# Redesigning a nanobody against a PAS domain-containing protein

The target is a PAS domain-containing protein from Oscillatoriales.

Target sequence: MYPSYIAGTDQLYPDDNLPLERAWRGESVVVDDIEVHQPDRIIPVEARARPIHDAHGNITFAITTFQDINERQKAEA

Starting nanobody, numbered sequentially rather than by an antibody scheme: QVQLAETGGGLVQPGGARTLSCAASESSIIYYNMGWYRQAPGKPRELVAEISIGGKAKYGDSLKGRFTISRDNAANTVNLQMNNLAPEDTALYYCNAIRYLGNALRGYWGQGTQVTVSS

This is the structural model for those sequences.
Amino acid sequence: MYPSYIAGTDQLYPDDNLPLERAWRGESVVVDDIEVHQPDRIIPVEARARPIHDAHGNITFAITTFQDINERQKAEA
Amino acid sequence: QVQLAETGGGLVQPGGARTLSCAASESSIIYYNMGWYRQAPGKPRELVAEISIGGKAKYGDSLKGRFTISRDNAANTVNLQMNNLAPEDTALYYCNAIRYLGNALRGYWGQGTQVTVSS
């Protein structure tokens, strides 16, 4: 497991603001302000997270995915 | 998998106290972050208290030390001590268990126990 940081900084991403935690609270989010720090490189990611509700409207799952966006960011510059 | 049953609800006078209990079965609570949520009619369900696997507690913003969550892994129970109850604490109180699965989490809910604070 690799630590996540606020993009462009040396600050760890706040636990309460992690996409998975937001999804558990009911948000569907797409964010790109996360960098994953691996031993040899820093990876900018797009994180997507969403809750899954049961038939009564209760959240019973939350899931997040990460996409490496280094190439996308170069193209957008 | 884990099944949760809440008890301890009922009618309470303003200023009163009550302890809710959540009994878990089909799995040990040692694998879960445990919590209590509440829902008043017409309102969204809100966090009351959460206690991690390691025993660290976290509380909803408006509760200001009136409520205390505890876990008893040996008894497989989680308790919520509620003090100085007021009419705004009237709600259906749910026990919950959360397990992290890498990039996901899974939550389980009890059926709830009603706490009613008379006006």
């Amino acid at each position: 497991m690799y630590p996540s940081y606020i993009a462009g900084t040396d600050q760890l991403y706040p636990d309460d603001n992690l996409p998975l935690e937001r999804a558990w609270r009911g948000e569907s989010v797409v964010v790109d302000d996360i960098e994953v720090h691996q031993p040899d490189r820093i990876i900018p990611v797009e994180a997507r997270a969403r809750p899954i509700h049961d038939a009564h409207g209760n959240i019973t799952f939350a899931i997040t995915t990460f996409q490496d966006i280094n190439e996308r960011q170069k193209a957008e510059a | 998998q884990v099944q949760l049953a809440e008890t301890g609800g009922g009618l309470v006078q303003p200023g009163g106290a009550r302890t809710l209990s959540c009994a878990a079965s089909e799995s040990s609570i040692i694998y879960y972050n445990m919590g209590w949520y509440r829902q008043a009619p017409g309102k969204p369900r809100e966090l009351v208290a959460e206690i991690s696997i390691g025993g660290k507690a976290k509380y909803g913003d408006s509760l200001k030390g009136r409520f205390t969550i505890s876990r008893d892994n040996a008894a497989n129970t989680v308790n919520l001590q509620m003090n100085n109850l007021a009419p705004e604490d009237t709600a259906l109180y749910y026990c919950n268990a959360i397990r992290y699965l890498g990039n996901a989490l899974r939550g389980y809910w009890g059926q709830g126990t009603q706490v009613t604070v008379s006006s």

Every structure and every shift in binding described here is predicted, not measured.

## 1. A104V+L105W

In the binder's CDR3 loop, Ala104 rests against target Ile63. Binder Leu105 lies against target Leu20 and Trp24 and pairs its backbone with Ala62. With the starting design as the reference, predicted binding worsens sharply. No reliable complex emerges. Both side chains grow, so crowding is plausible, but either could be responsible.

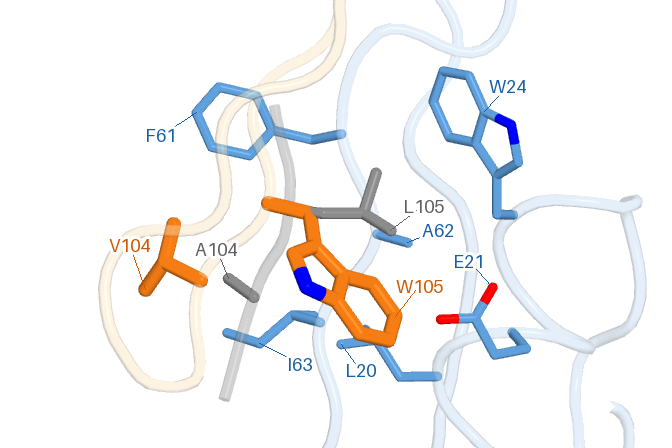
A104V+L105W near target Leu20, Trp24 and Ile63, with old side chains gray, new ones orange and target residues blue. Each close-up shows one of several predicted models, with close polar atoms joined by dashes; the text follows the consensus of the predictions, so the two can differ.

## 2. I98L+L105W

Consider pairing the same tryptophan with a change at CDR3's Ile98, which touches target Trp24. Relative to the reference, predicted affinity is raised, and this design becomes the reference.

Binder Leu98 still meets Trp24, while Trp105 keeps the leucine's contacts and reaches target Glu21. Binder Trp109 gains contact with target Asn58. Binder Tyr100 loses its contact with Leu20 and its hydrogen bond to Glu21, and Asn103 loses a hydrogen bond to target Thr64. The broad indole ring may compensate by covering more of the target's helical surface. Its acceptance here casts suspicion on A104V in design 1.

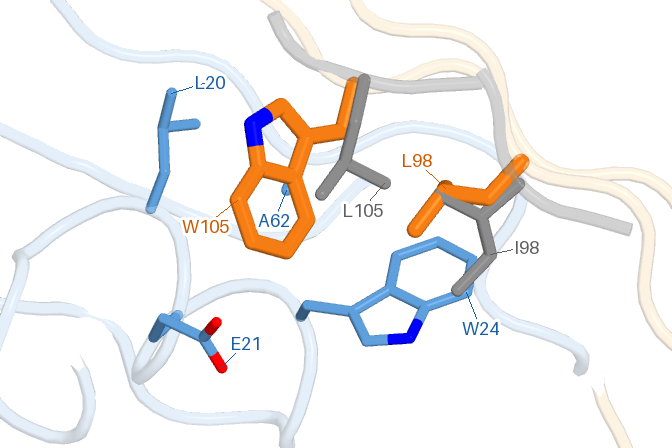
I98L+L105W beside target Leu20, Glu21, Trp24 and Ala62.

## 3. N103D+R106Y

Binder Asn103 pairs its backbone with target Thr64, while binder Arg106 leans on target Phe61 and hydrogen-bonds to the backbone of Thr60. The predicted outcome, compared with the reference, is a loss. The nanobody docks differently, with Asp103 pairing with target Asp68 and Tyr106 touching Thr65. CDR3 seems to have slipped along the target's strand.

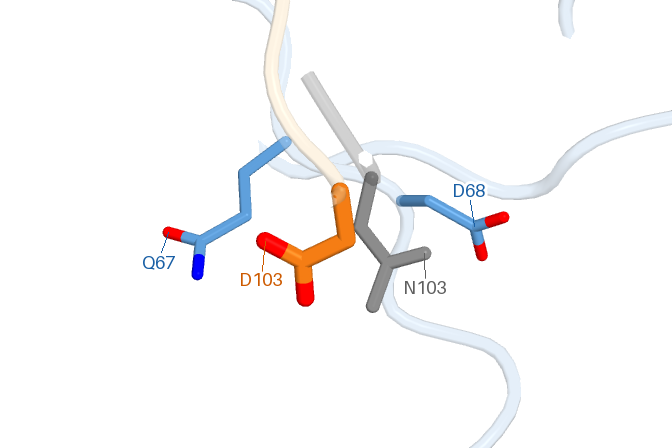
N103D with target Gln67 and Asp68.

## 4. L98S+N103S+W105F

Binder Leu98 contacts target Trp24, Asn103 pairs with target Thr64, and Trp105 covers target Leu20, Glu21 and Trp24. Against the reference, this variant loses heavily on predicted affinity. Its placement is uncertain. All three side chains shrink, probably leaving the hydrophobic patch around Trp24 poorly covered.

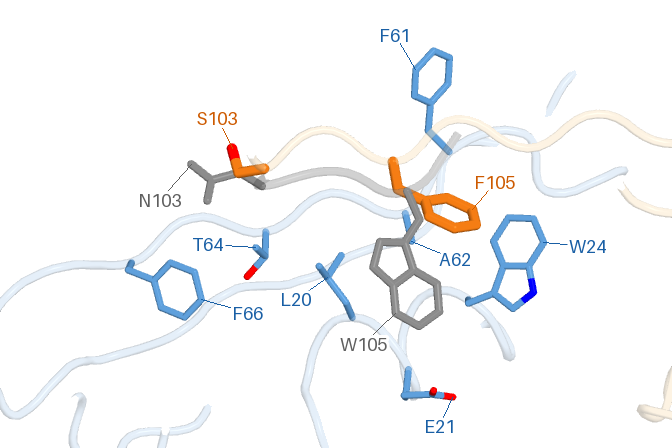
W105F+N103S near target Leu20, Trp24 and Thr64.

## 5. W105L+R106P

These neighbors in the binder face different surfaces: Trp105 the target's Leu20 and Trp24, Arg106 its Thr60 and Phe61. Following the changes, the nanobody is predicted to bind far more weakly, with no dependable docking. Leu105 was accommodated at the start, so proline is the likelier culprit. Its ring restricts a backbone that must lie along the target's strand.

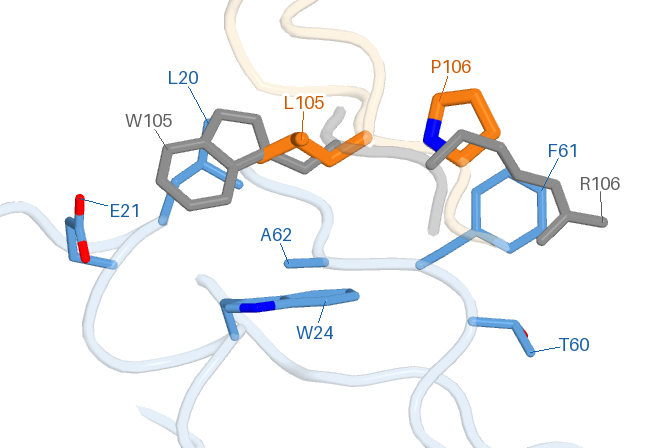
W105L+R106P near target Leu20, Trp24, Thr60 and Phe61.

## 6. N96D+L98N

At the base of CDR3, Asn96 grazes target Trp24 and Leu98 sits against it. Here, predicted binding worsens greatly. The complex cannot be placed with confidence. A charge and a polar amide, both costly to shield from water, are probably poor company for the target's aromatic ring.

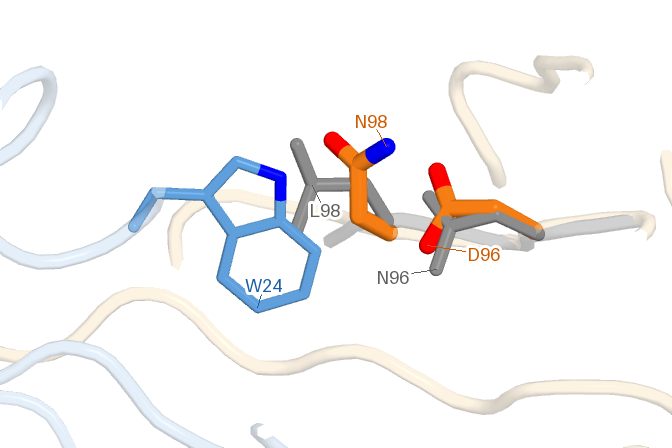
N96D+L98N beside target Trp24.

## 7. A104S+W105L+R106P

Consider the changes of design 5 plus a serine replacing binder Ala104, which touches target Ile63. Expected affinity is lowered far below the reference. Again no convincing complex forms. The other two changes already have this effect, so little is learned about serine except that it offers no rescue.

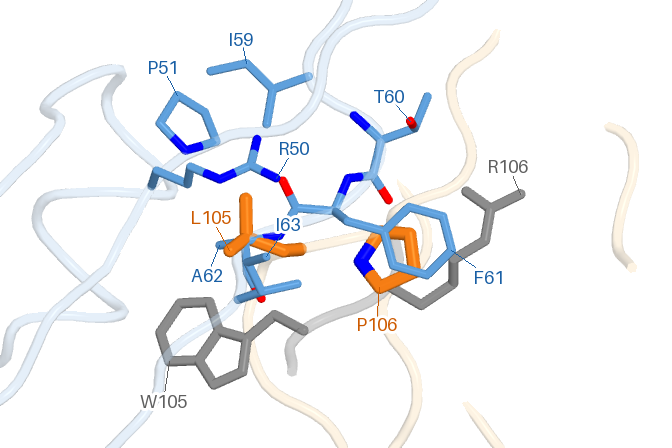
W105L+R106P near target Thr60, Phe61, Ala62 and Ile63.

## 8. G102Q+R106S

CDR3's Gly102 only brushes target Leu20, while Arg106 engages target Thr60 and Phe61. The computed outcome is a large loss, and the binding mode is unresolved. The loop may need glycine's flexibility to turn, or serine may be too short to cover Phe61.

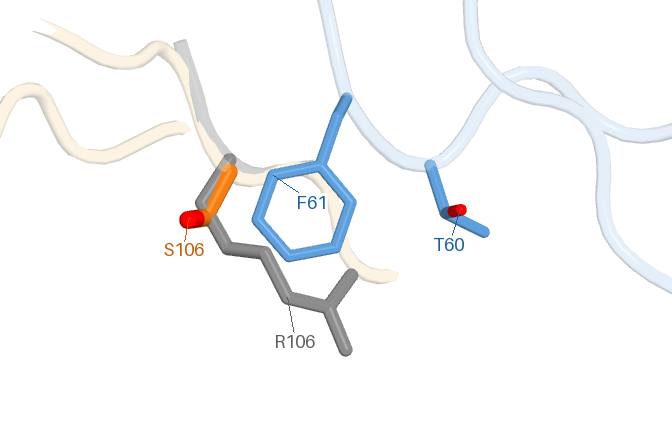
R106S beside target Thr60 and Phe61.

## 9. L98I+G107P

Binder Leu98, against target Trp24, returns to isoleucine, and Gly107, whose backbone pairs with target Thr60, becomes proline. This variant loses badly on modelled affinity and finds no settled position. Ile98 was tolerated at the start, which points toward proline. It has no backbone NH to donate and may distort the pairing.

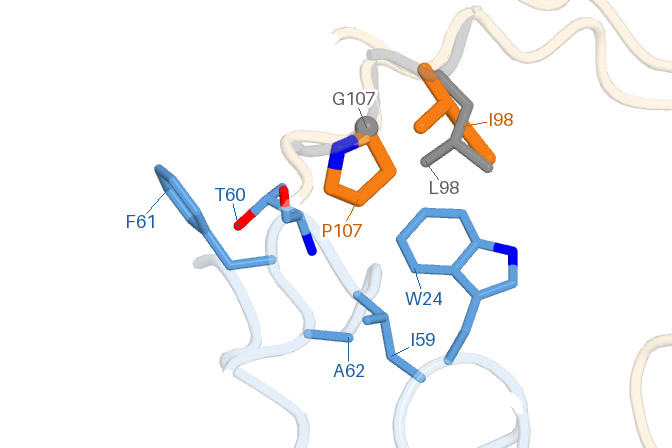
L98I+G107P near target Trp24 and Thr60.

## 10. I53T+K56Y+L98R

Ile53 and Lys56, in CDR2, make no lasting contact with the target, while binder Leu98 touches target Trp24. Following these changes, the nanobody is predicted to bind much more strongly. This design becomes the reference.

Binder Arg98 keeps the Trp24 contact and adds a salt bridge to target Glu21. Arginine suits such a site because its long stem can lie against a ring while its charged tip reaches an acid. Nearby in the binder, Asn96 settles against Trp24, Tyr100 regains Leu20, and Trp105 hydrogen-bonds to Glu21. Thr53 and Tyr56 form no steady contacts, so Arg98 is the likeliest source of the gain, though it is never tested alone.

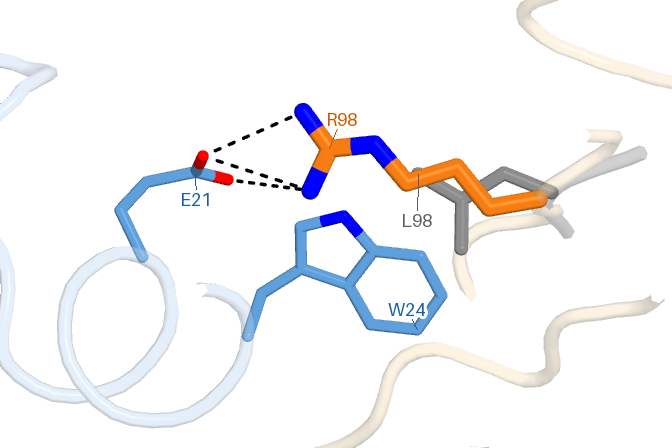
L98R with target Glu21 and Trp24.

## 11. A104I+R106M

Binder Ala104 and Arg106 rest on Ile63 and Phe61 of the target's strand, with Arg106 also bonding to Thr60. With these hydrophobic replacements, predicted binding worsens sharply.

Ile104 still touches Ile63, and Met106 spans Phe61 and Ile63, but the Thr60 bond disappears and the nanobody shifts. Binder Asn103 now bonds to target Phe66, and framework Arg45 meets Trp24. Framework hydrogen bonds from Tyr37 to Trp24 and from Arg45 to target Asn58 break, and binder Asn96 leaves Trp24. The added bulk seems to fit only by displacing other contacts.

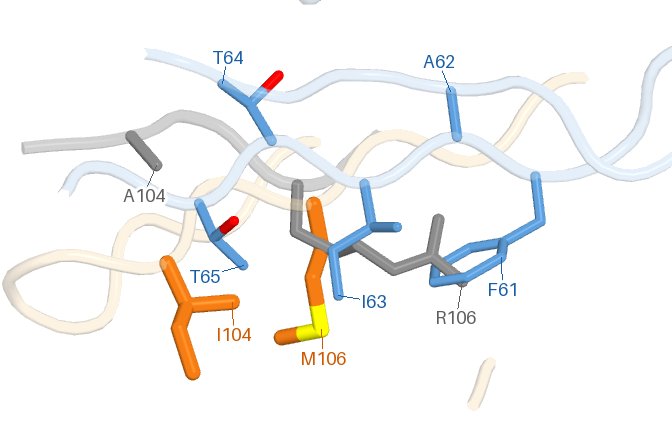
A104I+R106M with target Phe61, Ile63 and Thr64.

## 12. R98V+Y100G

Consider replacing binder Arg98, which engages target Glu21 and Trp24, and Tyr100, which covers target Leu20. Predicted affinity is lowered greatly, and no trustworthy arrangement is found. Valine cannot form the salt bridge and glycine has no side chain, so both probably loosen the grip on the helical face.

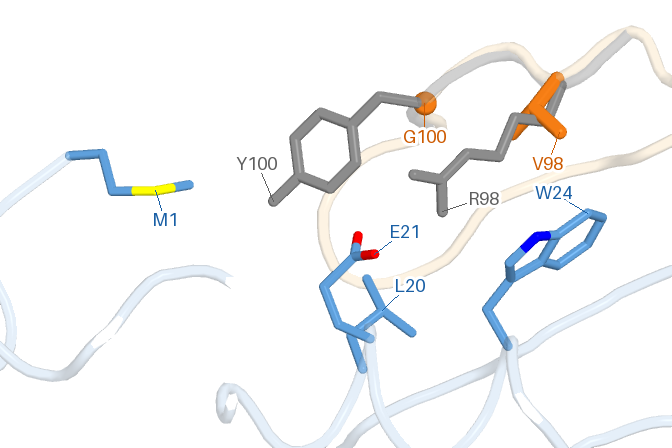
R98V+Y100G near target Leu20, Glu21 and Trp24.

## 13. N96D+G107Q

Binder Asn96 now sits against target Trp24, and Gly107 pairs with target Thr60. The predicted outcome is a steep loss, with the docking left uncertain. As in design 6, aspartate puts a charge beside Trp24, while glutamine may crowd the backbone pairing. Their effects cannot be separated.

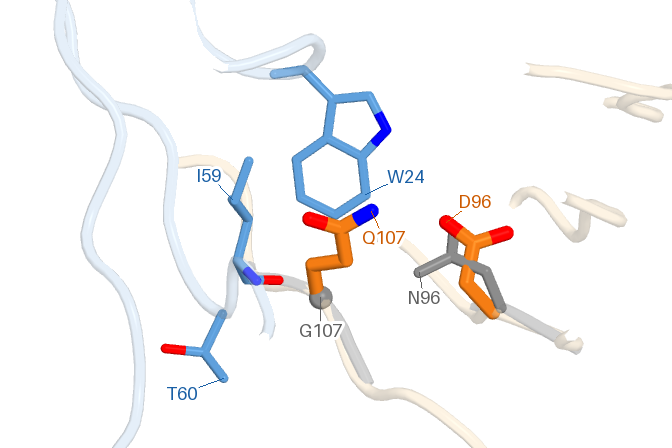
N96D+G107Q near target Trp24, Ile59 and Thr60.

## 14. Y100K+R106N

Binder Tyr100 lies against target Leu20, and Arg106 contacts target Thr60 and Phe61. Against the reference, this variant loses on predicted affinity. Asn106 preserves both of arginine's contacts, but Lys100 only skims Leu20 and binder Asn96 loses Trp24. Thinner coverage of the helical face is the likelier cause.

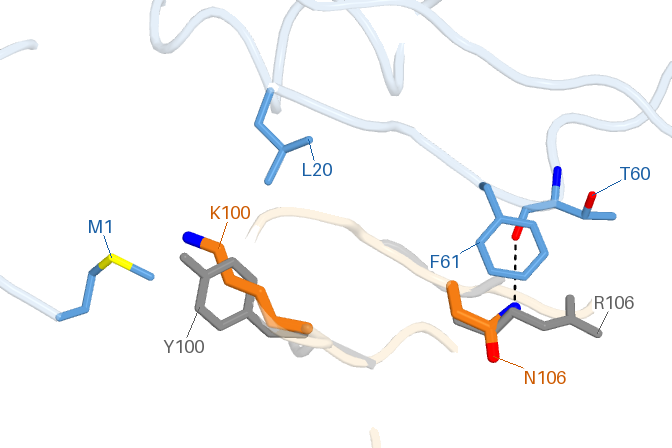
Y100K+R106N with target Leu20, Thr60 and Phe61.

## 15. R98I+R106I

Binder Arg98 holds target Glu21 and Trp24, and Arg106 holds target Thr60 and Phe61. Following their replacement, the nanobody is expected to bind far more weakly. It docks another way, with Ile98 against target Met1 and Ile106 loosely near Ile63, Thr64 and Thr65. Isoleucine side chains offer neither charge nor hydrogen bonds, which may have helped align the loop.

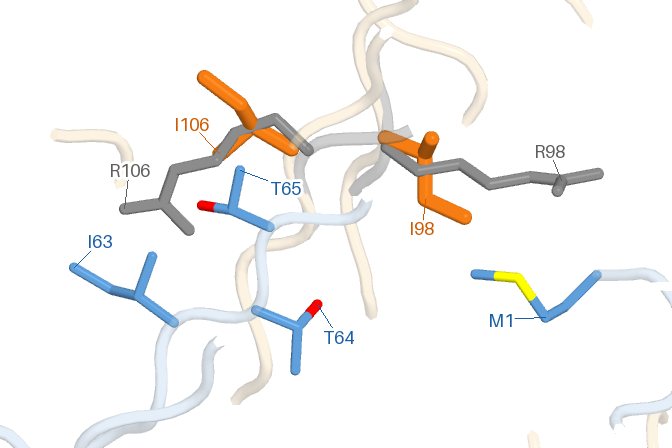
R98I+R106I with target Met1, Ile63, Thr64 and Thr65.

## 16. A104S+R106K

Binder Ala104 touches target Ile63, and Arg106 meets target Thr60 and Phe61. With these conservative changes, computed binding worsens greatly, and no credible complex emerges. Serine is more polar than alanine and lysine lacks arginine's flat tip, but the contacts do not explain so large an effect.

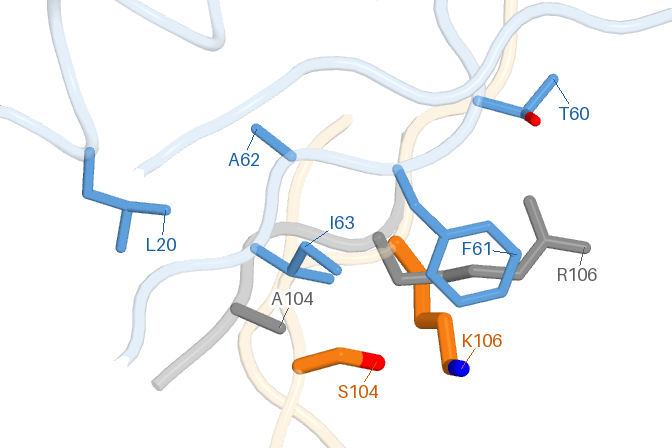
A104S+R106K near target Thr60, Phe61 and Ile63.

## 17. Y100I+A104D+G107L

Consider changing binder Tyr100, Ala104 and Gly107, which meet target Leu20, Ile63 and Thr60 respectively. Predicted affinity is lowered drastically, and the nanobody's position is undefined. A charge against hydrophobic Ile63, added bulk at 107 and the missing aromatic ring could each contribute.

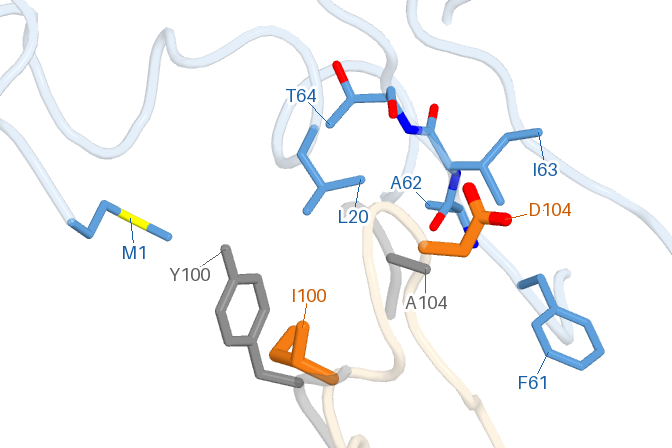
Y100I+A104D near target Leu20 and Ile63.

## 18. R98I+W105L+R106E

Binder Arg98 and Trp105 both engage target Glu21 and Trp24, and Arg106 lies on target Phe61. The modelled outcome is a large loss. The binder sits differently: Leu105 pairs with target Phe66 instead of Ala62, Ile98 grazes target Met1, and Glu106 brushes Thr64 and Thr65. Losing the bonds to Glu21 may help CDR3 slide out of register.

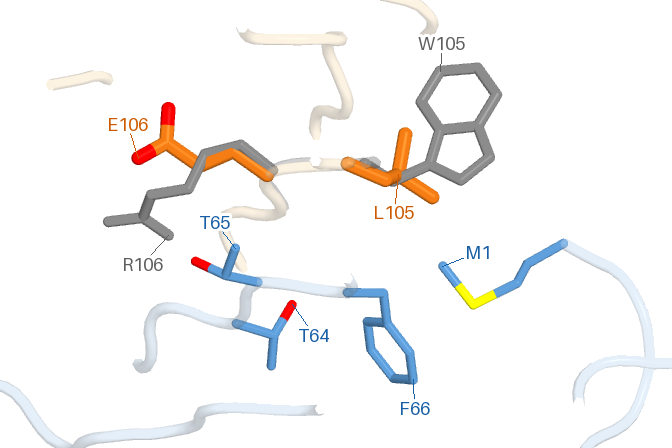
W105L+R106E with target Thr64, Thr65 and Phe66.

## 19. N96R+N103D+R106G

Binder Asn96 touches target Trp24, Asn103 pairs with target Thr64, and Arg106 contacts target Thr60 and Phe61. This variant loses heavily on predicted affinity and yields no reliable complex. Arginine may crowd Trp24, and glycine leaves Phe61 uncovered. N103D also appears in design 3, but is never isolated.

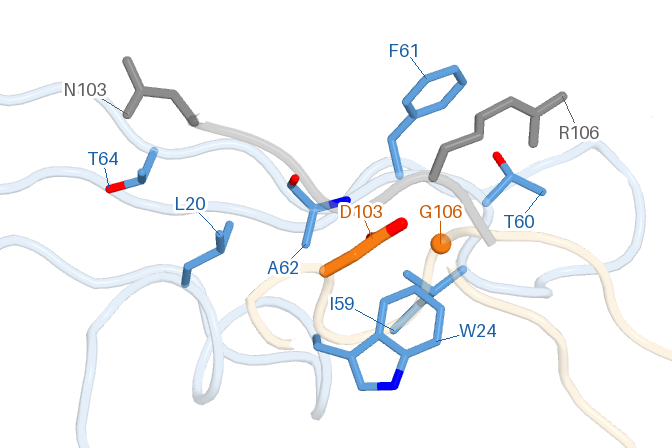
N103D+R106G near target Thr60, Phe61 and Thr64.

## What this target wants from a binder

Design 10 is the best overall. It carries I53T+K56Y+I98R+L105W relative to the start, and is predicted to bind far more strongly, with a confidently modelled interface.

Final sequence: QVQLAETGGGLVQPGGARTLSCAASESSIIYYNMGWYRQAPGKPRELVAEISTGGYAKYGDSLKGRFTISRDNAANTVNLQMNNLAPEDTALYYCNARRYLGNAWRGYWGQGTQVTVSS

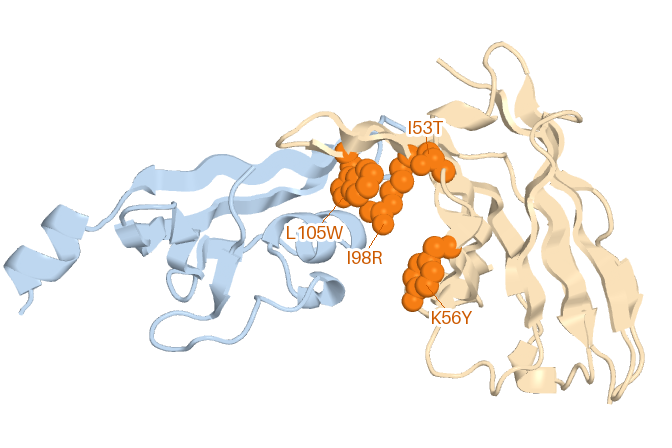
The final complex, with the target pale blue, the binder pale orange and side chains that differ from the start as orange spheres.

On the target's helical face, the predictions favor covering Leu20 and Trp24 while giving Glu21 polar partners. Arginine at binder position 98 and tryptophan at 105 each combine packing with a bond to Glu21. They are supported by an aromatic Tyr100 and a neutral Asn96.

Along the target's strand, the predictions favor backbone pairing of binder positions 103, 105 and 107 with target Thr64, Ala62 and Thr60. This stretch does best with Asn103, a small nonpolar Ala104 against Ile63, and Gly107. Position 106 appears to need a side chain that can both touch Phe61 and hydrogen-bond to Thr60, as arginine and asparagine do.

The surrounding contacts also appear worth keeping. Framework Tyr37 bonds to target Trp24, Arg45 bonds to target Asn58, and Trp109 touches both while bonding to the backbone of Ile59. In CDR2, Lys58 forms a salt bridge with target Asp16.

The predictions disfavor proline or added bulk at 107, proline at 106, larger or polar residues at 104, aspartate at 96 or 103, and stripping side chains from the helical contact. Because every design combines changes, these preferences remain inferences.